Fitting an antibody to acyl carrier protein

The surface this antibody covers on acyl carrier protein is largely helical, with hydrophobic side chains set among acidic ones. The binder is an Fv, the paired variable domains of a heavy and a light chain.

Target sequence: MNEQEIFEKVQTIISEQLGVDKSQVTKDANFANDLGADSLDTVELVMAIEEAFNIEIPDDAAEQISNLQQAVDFISQKVAA

Starting design: VH: QVQLVQSGAEVKKPGSSVKVSCKASGGISDLDLISWVRQAPGQGLEWMGWIILRSGLPNYAQKFQGRVIITADESSNTAYMELNSLKSEDTAVYYCAKMGFDYNPNGLFPSIGGLDIWGQGTMVTVSS VL: DIVLTQTPLSLPVSLGDQASISCRSSQSDLDSFGSNYFHWYLQKPGQSPKLLIYKVSNRASGVPDRFSGSGSGTDFTLKISRVEAEDLGVYFCSQHYSIRRQTFGAGTKLELK

Backbone model:
Amino acid sequence: MNEQEIFEKVQTIISEQLGVDKSQVTKDANFANDLGADSLDTVELVMAIEEAFNIEIPDDAAEQISNLQQAVDFISQKVAA
Amino acid sequence: QVQLVQSGAEVKKPGSSVKVSCKASGGISDLDLISWVRQAPGQGLEWMGWIILRSGLPNYAQKFQGRVIITADESSNTAYMELNSLKSEDTAVYYCAKMGFDYNPNGLFPSIGGLDIWGQGTMVTVSS
Amino acid sequence: DIVLTQTPLSLPVSLGDQASISCRSSQSDLDSFGSNYFHWYLQKPGQSPKLLIYKVSNRASGVPDRFSGSGSGTDFTLKISRVEAEDLGVYFCSQHYSIRRQTFGAGTKLELK
Repeated sequence: MNEQEIFEKVQTIISEQLGVDKSQVTKDANFANDLGADSLDTVELVMAIEEAFNIEIPDDAAEQISNLQQAVDFISQKVAA
Repeated sequence: QVQLVQSGAEVKKPGSSVKVSCKASGGISDLDLISWVRQAPGQGLEWMGWIILRSGLPNYAQKFQGRVIITADESSNTAYMELNSLKSEDTAVYYCAKMGFDYNPNGLFPSIGGLDIWGQGTMVTVSS
Repeated sequence: DIVLTQTPLSLPVSLGDQASISCRSSQSDLDSFGSNYFHWYLQKPGQSPKLLIYKVSNRASGVPDRFSGSGSGTDFTLKISRVEAEDLGVYFCSQHYSIRRQTFGAGTKLELK
């Protein structure tokens, strides 16, 4: 799965989990500040991403992911490994 | 103050199931995460899983995957833990506990505190 | 899986002593995370565990300042500067690595000599 495929899959997950249009989920949109995620929304988003890609996201790593592109970068590394 | 009150002690036969309740009161919000932890007599603590009360979404420790079912009733602020196919080694005190969240303005994931509020525990004894 | 090794398993003290309890995580991977999510609990006989220290060094509400936590990487320490009778019991460390994995140490019993 290439980076563009990962990007689109994650973008869809974020749109569905946060209830926002895909057009709002830009690569740099901040989950909390731009997309209105609260603390539990972000936990649920981690759960959805882990399930969709069959990966584990350590808490420290998740704390450093605040937008779509950062999520894609992390997922690309985990899937390529 | 938030309180977690659990259902009473149970005695079960091997092969049966047990369902323990955990009712939250006193200002708990629908944003809280409830964990289940057990302690066999004279033993340490063992995490079983957790649930987000607001959404009813659970996550399970790998050891218990397939045997434990964690559910929630948001309208009553109650979480439930059901453990199936009971064995004598499942004899333990079962705790529910609330996980605290700290604000995290810069991340996908909140800054998680520890289990800051615990229920009183429910003794489950499995014997023939 | 992650194993937390506490030392010592039993710590006999006199009241007023300083006490030190260690917790080591088996997680040694260079890509490892979760080092900030170490917590300490005290369980007194017949009681539920109580949170003492969260995220390595933060005292929970109502916890006296004679309790302090420190550590980094895989090695973490709980110190009690002057043990009081109310501090006796079993101390557990824990690590929250991810939403899928939480682990507890086996416990350290703090008891009178």

All structures and binding outcomes here are computed predictions, with nothing measured. Antibody residues carry H: or L: and are numbered sequentially along each chain; target residues have no prefix. Each round mutates the current lead, the best design so far, and is judged against it.

1. Do H:P58I and L:S98I make this a weaker binder? Yes, it is predicted to be weaker. L:Ile98 packs against Glu56 and Pro58 but cannot make the serine's hydrogen bond to Glu56, and H:Ile58 loses the proline's faint touch on Met47. Either could be costly, and neither is kept.

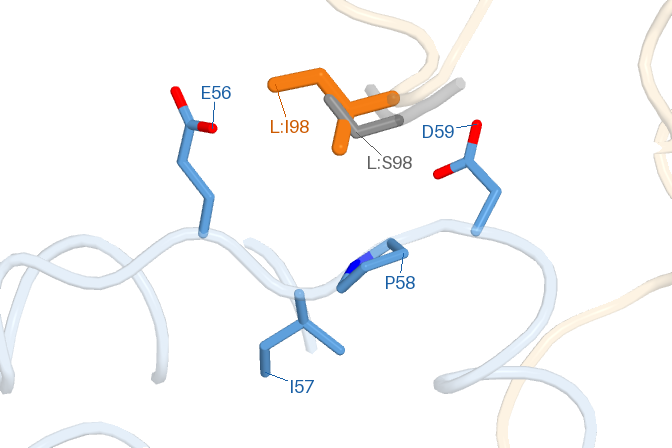
L:S98I beside Glu56 and Pro58, with the old side chain gray, the new one orange and target residues blue. The close-ups each come from a single predicted structure, whose polar contacts are dashed; the discussion ignores those that don't recur across predictions.

2. Does the H:Y103G variant hold on as well as before? Yes, and even better in the prediction, so it becomes the current lead. The tyrosine had no steady contact and glycine only grazes Ser39, while nearby H:Pro105 now packs on that serine. Glycine may let this CDR-H3 loop settle differently, though contacts lost elsewhere leave the gain poorly explained.

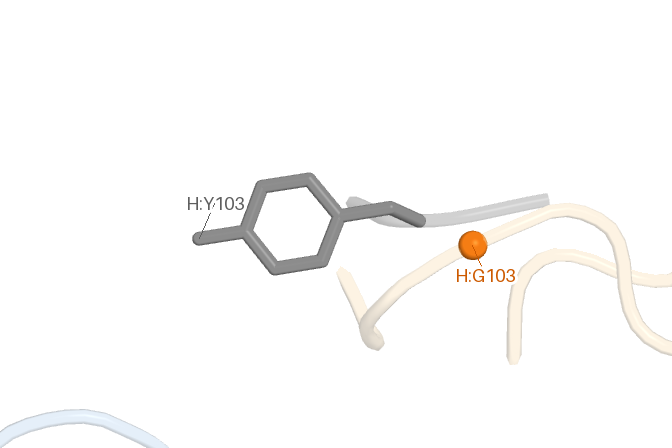
H:Y103G, with no target residue near enough to draw.

3. Pick the word for predicted binding with H:N104L and H:P110K: stronger or weaker? Weaker. H:Pro110 packed on Ser39, Thr42 and Val43, with a backbone hydrogen bond to Ser39; lysine merely brushes the first two. H:Leu104 finds no steady partner. Losing the proline looks the likelier cause.

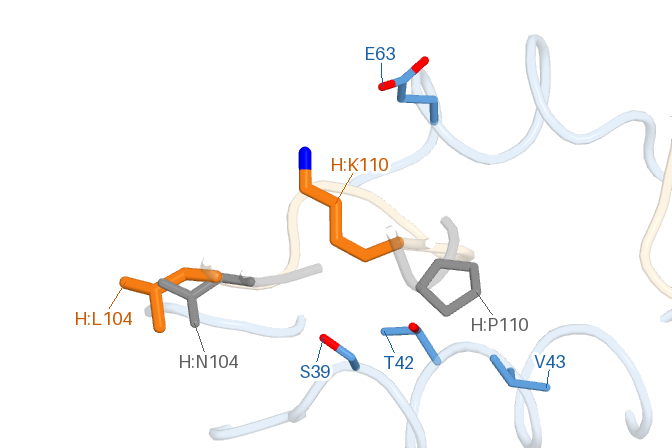
H:P110K and H:N104L with Ser39, Thr42, Val43 and Glu63.

4. Does H:N104W weaken binding? Yes, according to the model. Where asparagine only skimmed Ser39, tryptophan packs against Ala32, Asp38, Ser39 and Thr42. The contacts don't explain the decline, a reminder that touching more surface need not help.

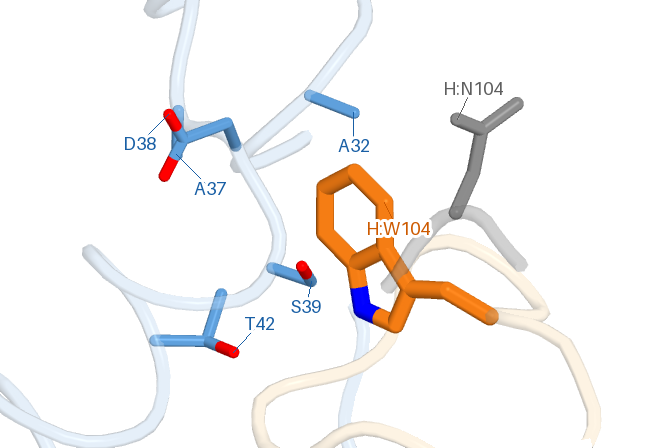
H:N104W near Ala32, Asp38, Ser39 and Thr42.

5. With H:L108V and L:Y97L, does the antibody keep its grip? No, the predicted grip is far weaker. H:Leu108 lay against Phe31, Leu45, Val46, Ala62 and Ile65, with backbone hydrogen bonds to the last two. Valine, probably too short for this hydrophobic pocket, keeps only Phe31 of these and shifts toward Ala32 and Thr42. L:Leu97 also gives up packing on Glu56 and Pro58.

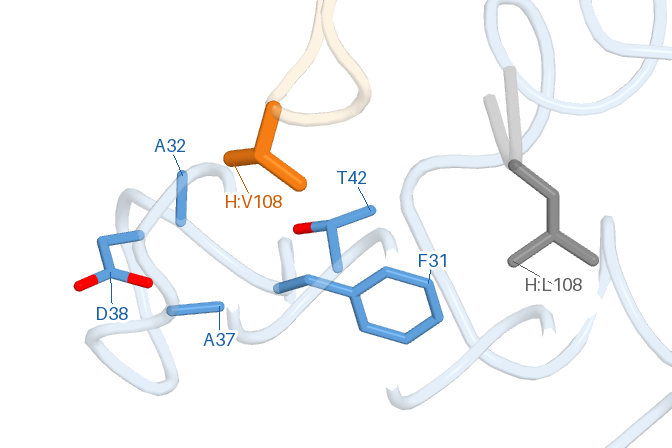
H:L108V near Phe31, Ala32 and Thr42, with the old binder overlaid on the new pose.

6. Stronger or weaker with H:P105Y and H:N106R? Neither; predicted binding is about equal, and the current lead stays. H:Tyr105 keeps the proline's contacts with Asp38 and Ser39, adds Ala32 and Thr42, and hydrogen bonds to the Ala37 backbone. H:Arg106, like the asparagine, makes only glancing contact around Glu63.

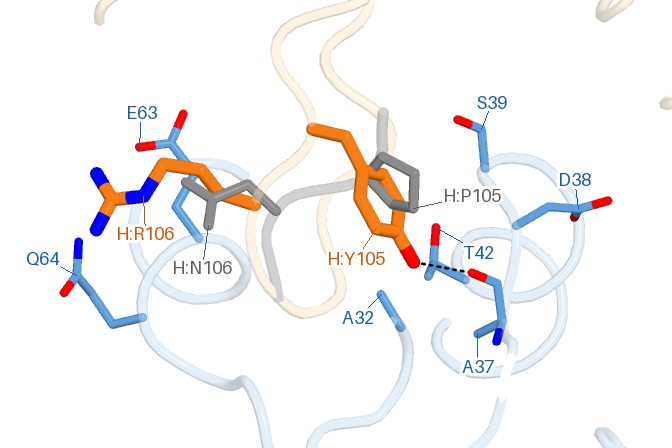
H:P105Y and H:N106R with Ala37, Asp38, Ser39 and Glu63.

7. Do H:G107S and L:S98H make a weaker binder? Yes, far weaker in the model. H:Gly107 lay lightly along Phe31, Thr42, Ala62, Glu63, Ile65 and Ser66, whereas serine packs on Glu63 and hydrogen bonds to its backbone. L:His98 trades Glu56 for Glu50, and its neighbor L:Ile99 leaves Val46 and Met47. The blame cannot be divided.

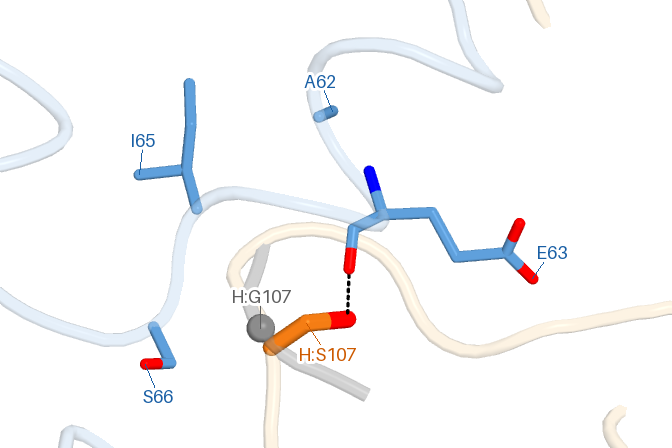
H:G107S beside Ala62, Glu63, Ile65 and Ser66.

8. Does a variant with H:I52F and H:G107S hold on as well as the current lead? No, it is expected to hold far less well. H:Phe52 keeps Val43 but exchanges Glu44 for Leu40, and H:Ser107 again bonds to the Glu63 backbone. Two large drops now share this serine, suggesting that even a small side chain is awkward here.

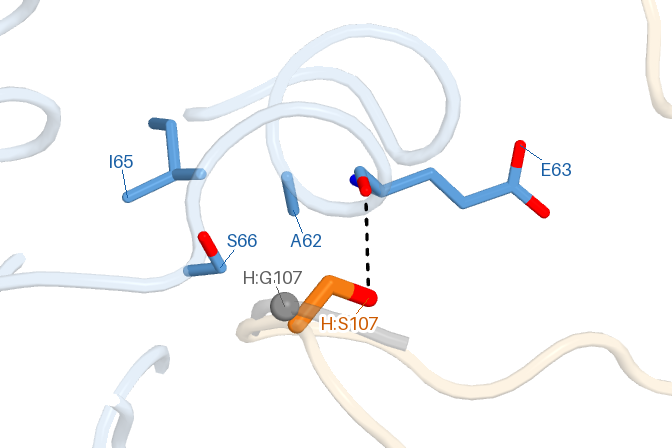
H:G107S with Ala62, Glu63, Ile65 and Ser66.

9. Which word fits H:L108F, stronger or weaker? Weaker, the prediction says. Phenylalanine reaches the same five residues as leucine, but loses the backbone hydrogen bond to Ala62 and gains one to Thr42. Taken with the valine result, this suggests a pocket that selects for leucine's size and shape.

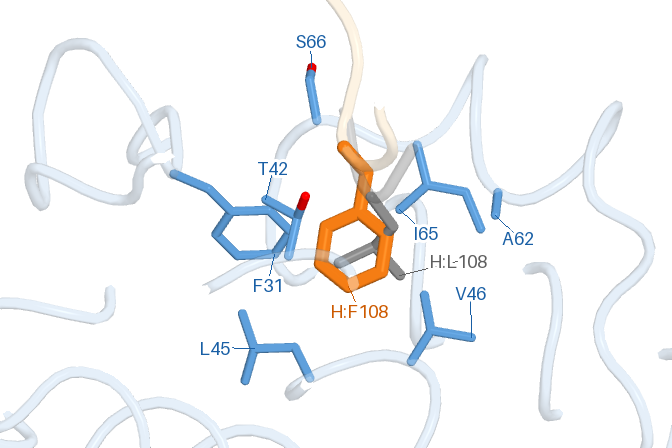
H:L108F among Phe31, Leu45, Val46, Ala62 and Ile65.

10. Do H:N59D and H:G107L cost binding strength? Yes, the predicted loss is large. H:Leu107 packs on Glu63 in place of glycine's broad, light contact, and H:Leu108 loses its backbone bond to Ala62, as if the loop were nudged aside. H:Asp59 drops a faint contact with Met47 and brings negative charge toward an acidic target.

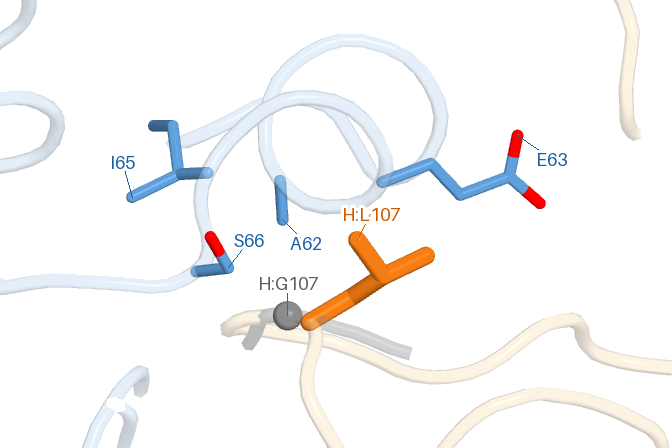
H:G107L near Ala62, Glu63, Ile65 and Ser66.

11. Does the grip survive H:N106Y and L:R101K? No, the modelled grip is much weaker. L:Arg101 formed a salt bridge with Glu56, which lysine hardly reaches despite having the same charge. H:Tyr106 grazes Ala32 instead of Ala62 and Glu63, while H:Leu108 loses Leu45 and both nearby prolines stop packing on Ser39. Either mutation may be responsible.

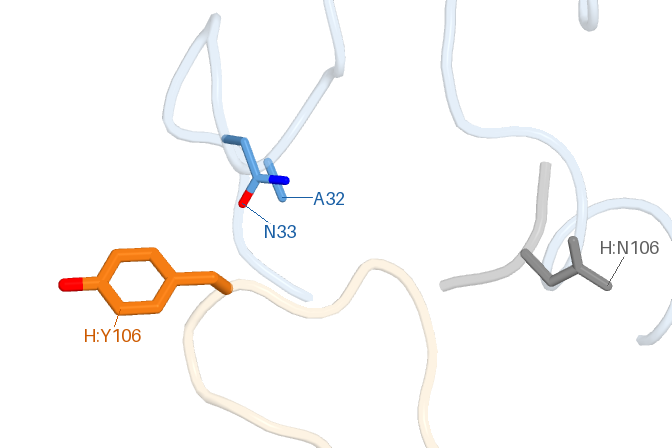
H:N106Y near Ala32 and Asn33, with the old binder overlaid on the new pose.

12. Stronger or weaker with H:D30S and H:N104I? Stronger by prediction, and both enter the current lead. Position H:30 has no steady contact either way, and H:Ile104 just brushes Ala32 and Asn33 instead of Ser39. The benefit may be indirect: H:Pro105 gains Ala32 and the H:Ser111 backbone bonds to Ser39, although the light chain loses hydrogen bonds to Asp59 and Glu63. Shedding a negative charge could also help.

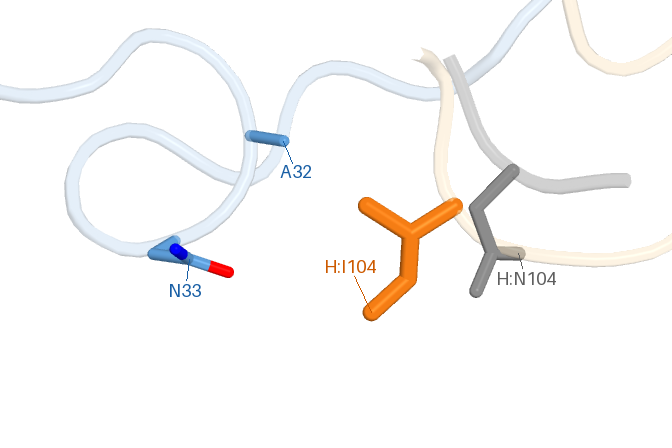
H:N104I beside Ala32 and Asn33.

13. Do H:I52V and L:S98V weaken the binder? Yes, in the prediction. One carbon smaller than isoleucine, H:Val52 keeps Leu40 and Glu44 but loses Val43. L:Val98 cannot make the hydrogen bond that serine now forms with Asp59. Both losses plausibly matter.

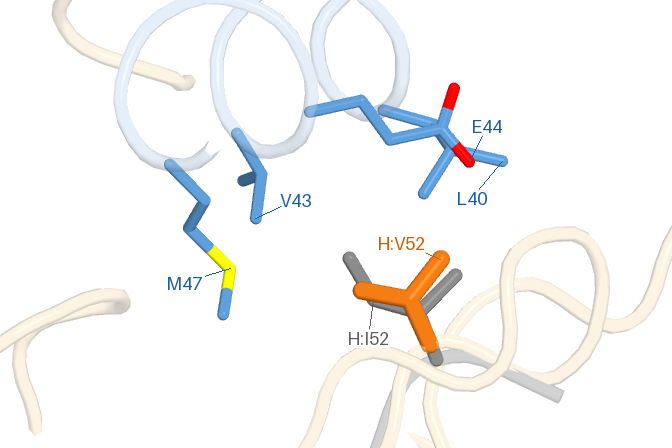
H:I52V with Leu40, Val43, Glu44 and Met47.

14. Does the H:F109R and L:Y97L variant hold on as well as before? Yes, and it is predicted to hold better, so both are carried forward. H:Phe109 rested against the acidic Asp59 and Glu63; arginine keeps that packing and forms salt bridges with both. Position L:97 only skims Asp59 before and after, making arginine the likelier contributor, though it is not tested alone.

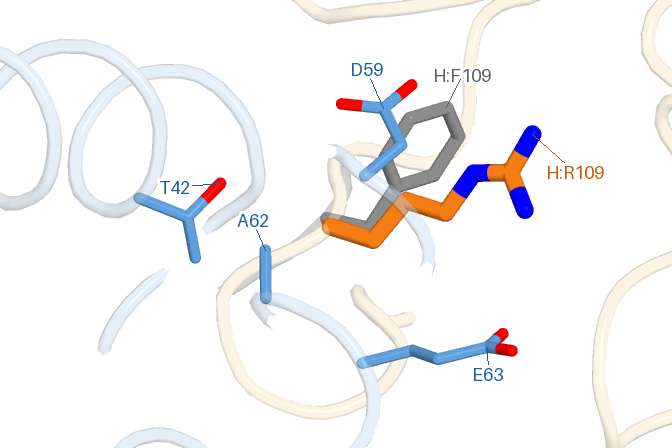
H:F109R with Asp59, Ala62 and Glu63.

15. Is binding stronger or weaker with H:R54W and H:N106R? The model says weaker. H:Arg54 packed on Leu40 and Glu44 and formed salt bridges with Asp41 and Glu44. Tryptophan makes no steady contact, and H:Ser55 loses its hydrogen bond to Glu44. A new salt bridge from H:Arg106 to Glu63 apparently cannot compensate.

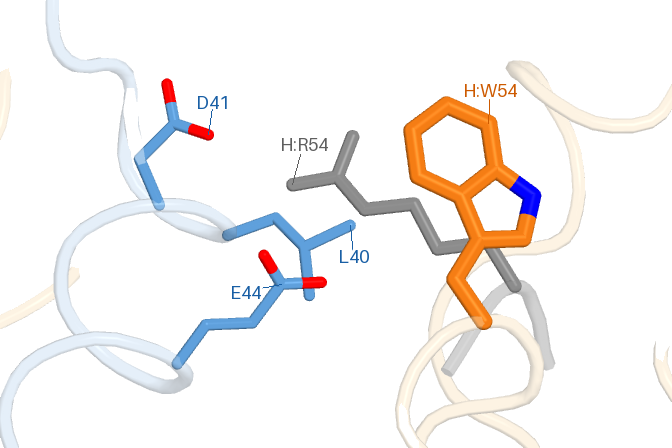
H:R54W near Leu40, Asp41 and Glu44.

16. Do H:F101Y and L:I99D make a weaker binder? Yes, as computed. H:Tyr101 packs on Ser39 and Leu40 just as phenylalanine did. L:Asp99, however, abandons isoleucine's hydrophobic contact with Val46 and sits close to Asp59, so charge repulsion is a likely factor.

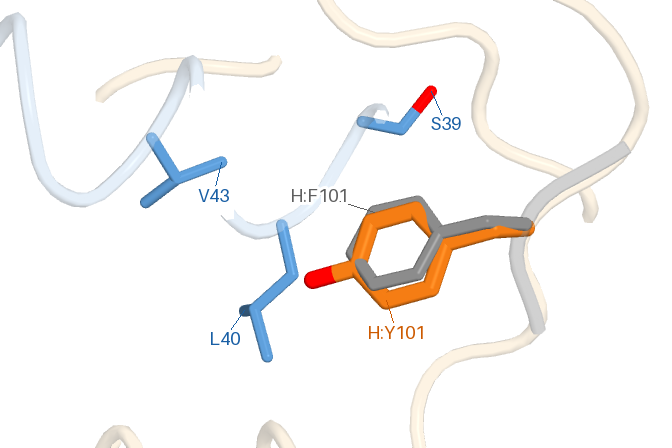
H:F101Y beside Ser39, Leu40 and Val43.

17. Does the H:G107H variant keep its hold? No, it is predicted to hold less well. Histidine packs on Glu63, replacing glycine's light contacts from Thr42 to Ser66, and H:Pro105 loses Ala32. This lone mutation supports the earlier pairs: the loop seems to need glycine's compactness or backbone freedom.

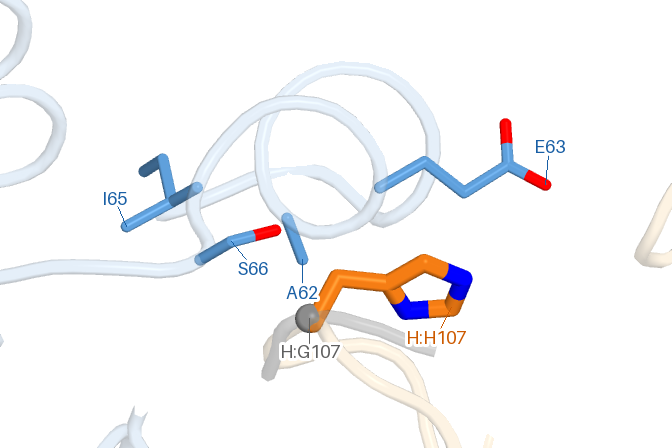
H:G107H near Ala62, Glu63, Ile65 and Ser66.

18. Stronger or weaker with H:R54I and H:P105K? Far weaker, by prediction. H:Ile54 loses all of arginine's contacts, including both salt bridges. H:Lys105 keeps most of the proline's packing, exchanging Thr42 for Ala37 and a hydrogen bond to its backbone. The missing arginine is again the main suspect.

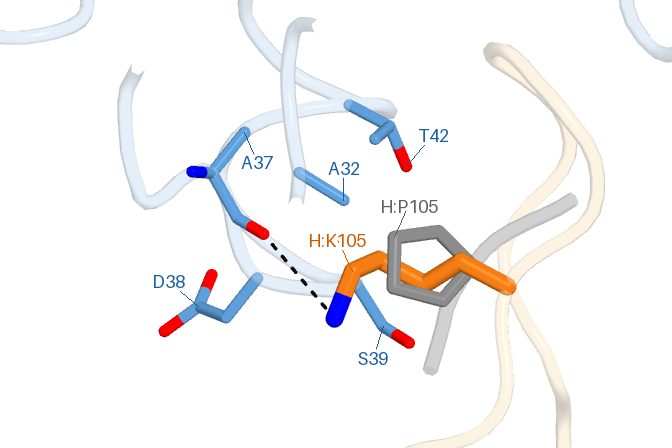
H:P105K with Ala32, Ala37, Asp38, Ser39 and Thr42.

The best design is the one from round 14, carrying H:D30S, H:Y103G, H:N104I, H:F109R and L:Y97L. It is predicted to bind far better than the start, with a confidently modelled interface.

Final design: VH: QVQLVQSGAEVKKPGSSVKVSCKASGGISSLDLISWVRQAPGQGLEWMGWIILRSGLPNYAQKFQGRVIITADESSNTAYMELNSLKSEDTAVYYCAKMGFDGIPNGLRPSIGGLDIWGQGTMVTVSS VL: DIVLTQTPLSLPVSLGDQASISCRSSQSDLDSFGSNYFHWYLQKPGQSPKLLIYKVSNRASGVPDRFSGSGSGTDFTLKISRVEAEDLGVYFCSQHLSIRRQTFGAGTKLELK

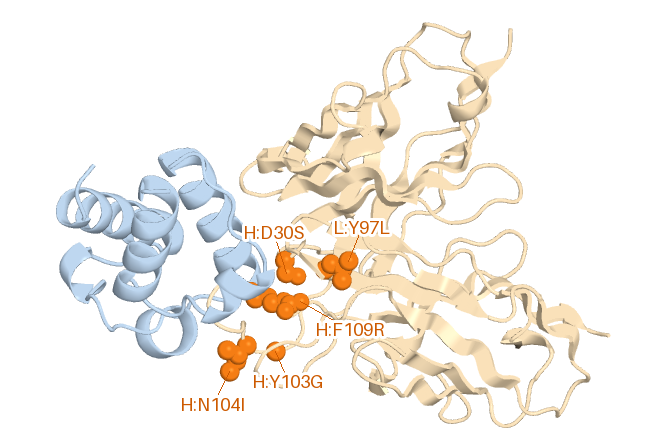
The final complex, with the target pale blue, the binder pale orange and side chains that differ from the start as orange spheres.

So what does this target want? The predictions favor a closely fitted hydrophobic center. H:Leu108 sits among Phe31, Leu45, Val46, Ala62 and Ile65, with glycine preceding it at H:107. H:Ile52 covers Leu40 and Val43, H:Pro110 meets Ser39 and Val43, and L:Ile99 rests on Val46. Within the same loop as H:Leu108, glycine at H:103 is favored over tyrosine despite making little contact.

Around that center, the predictions favor arginines that reach acidic side chains: H:Arg54 to Asp41 and Glu44, H:Arg109 to Asp59 and Glu63, and L:Arg100 to Glu50. They count against any side chain tried at H:107, resizing H:Leu108 or H:Ile52, replacing H:Arg54, putting an acid near Asp59, and adding bulk merely to touch more surface, though much of that evidence comes from paired mutations.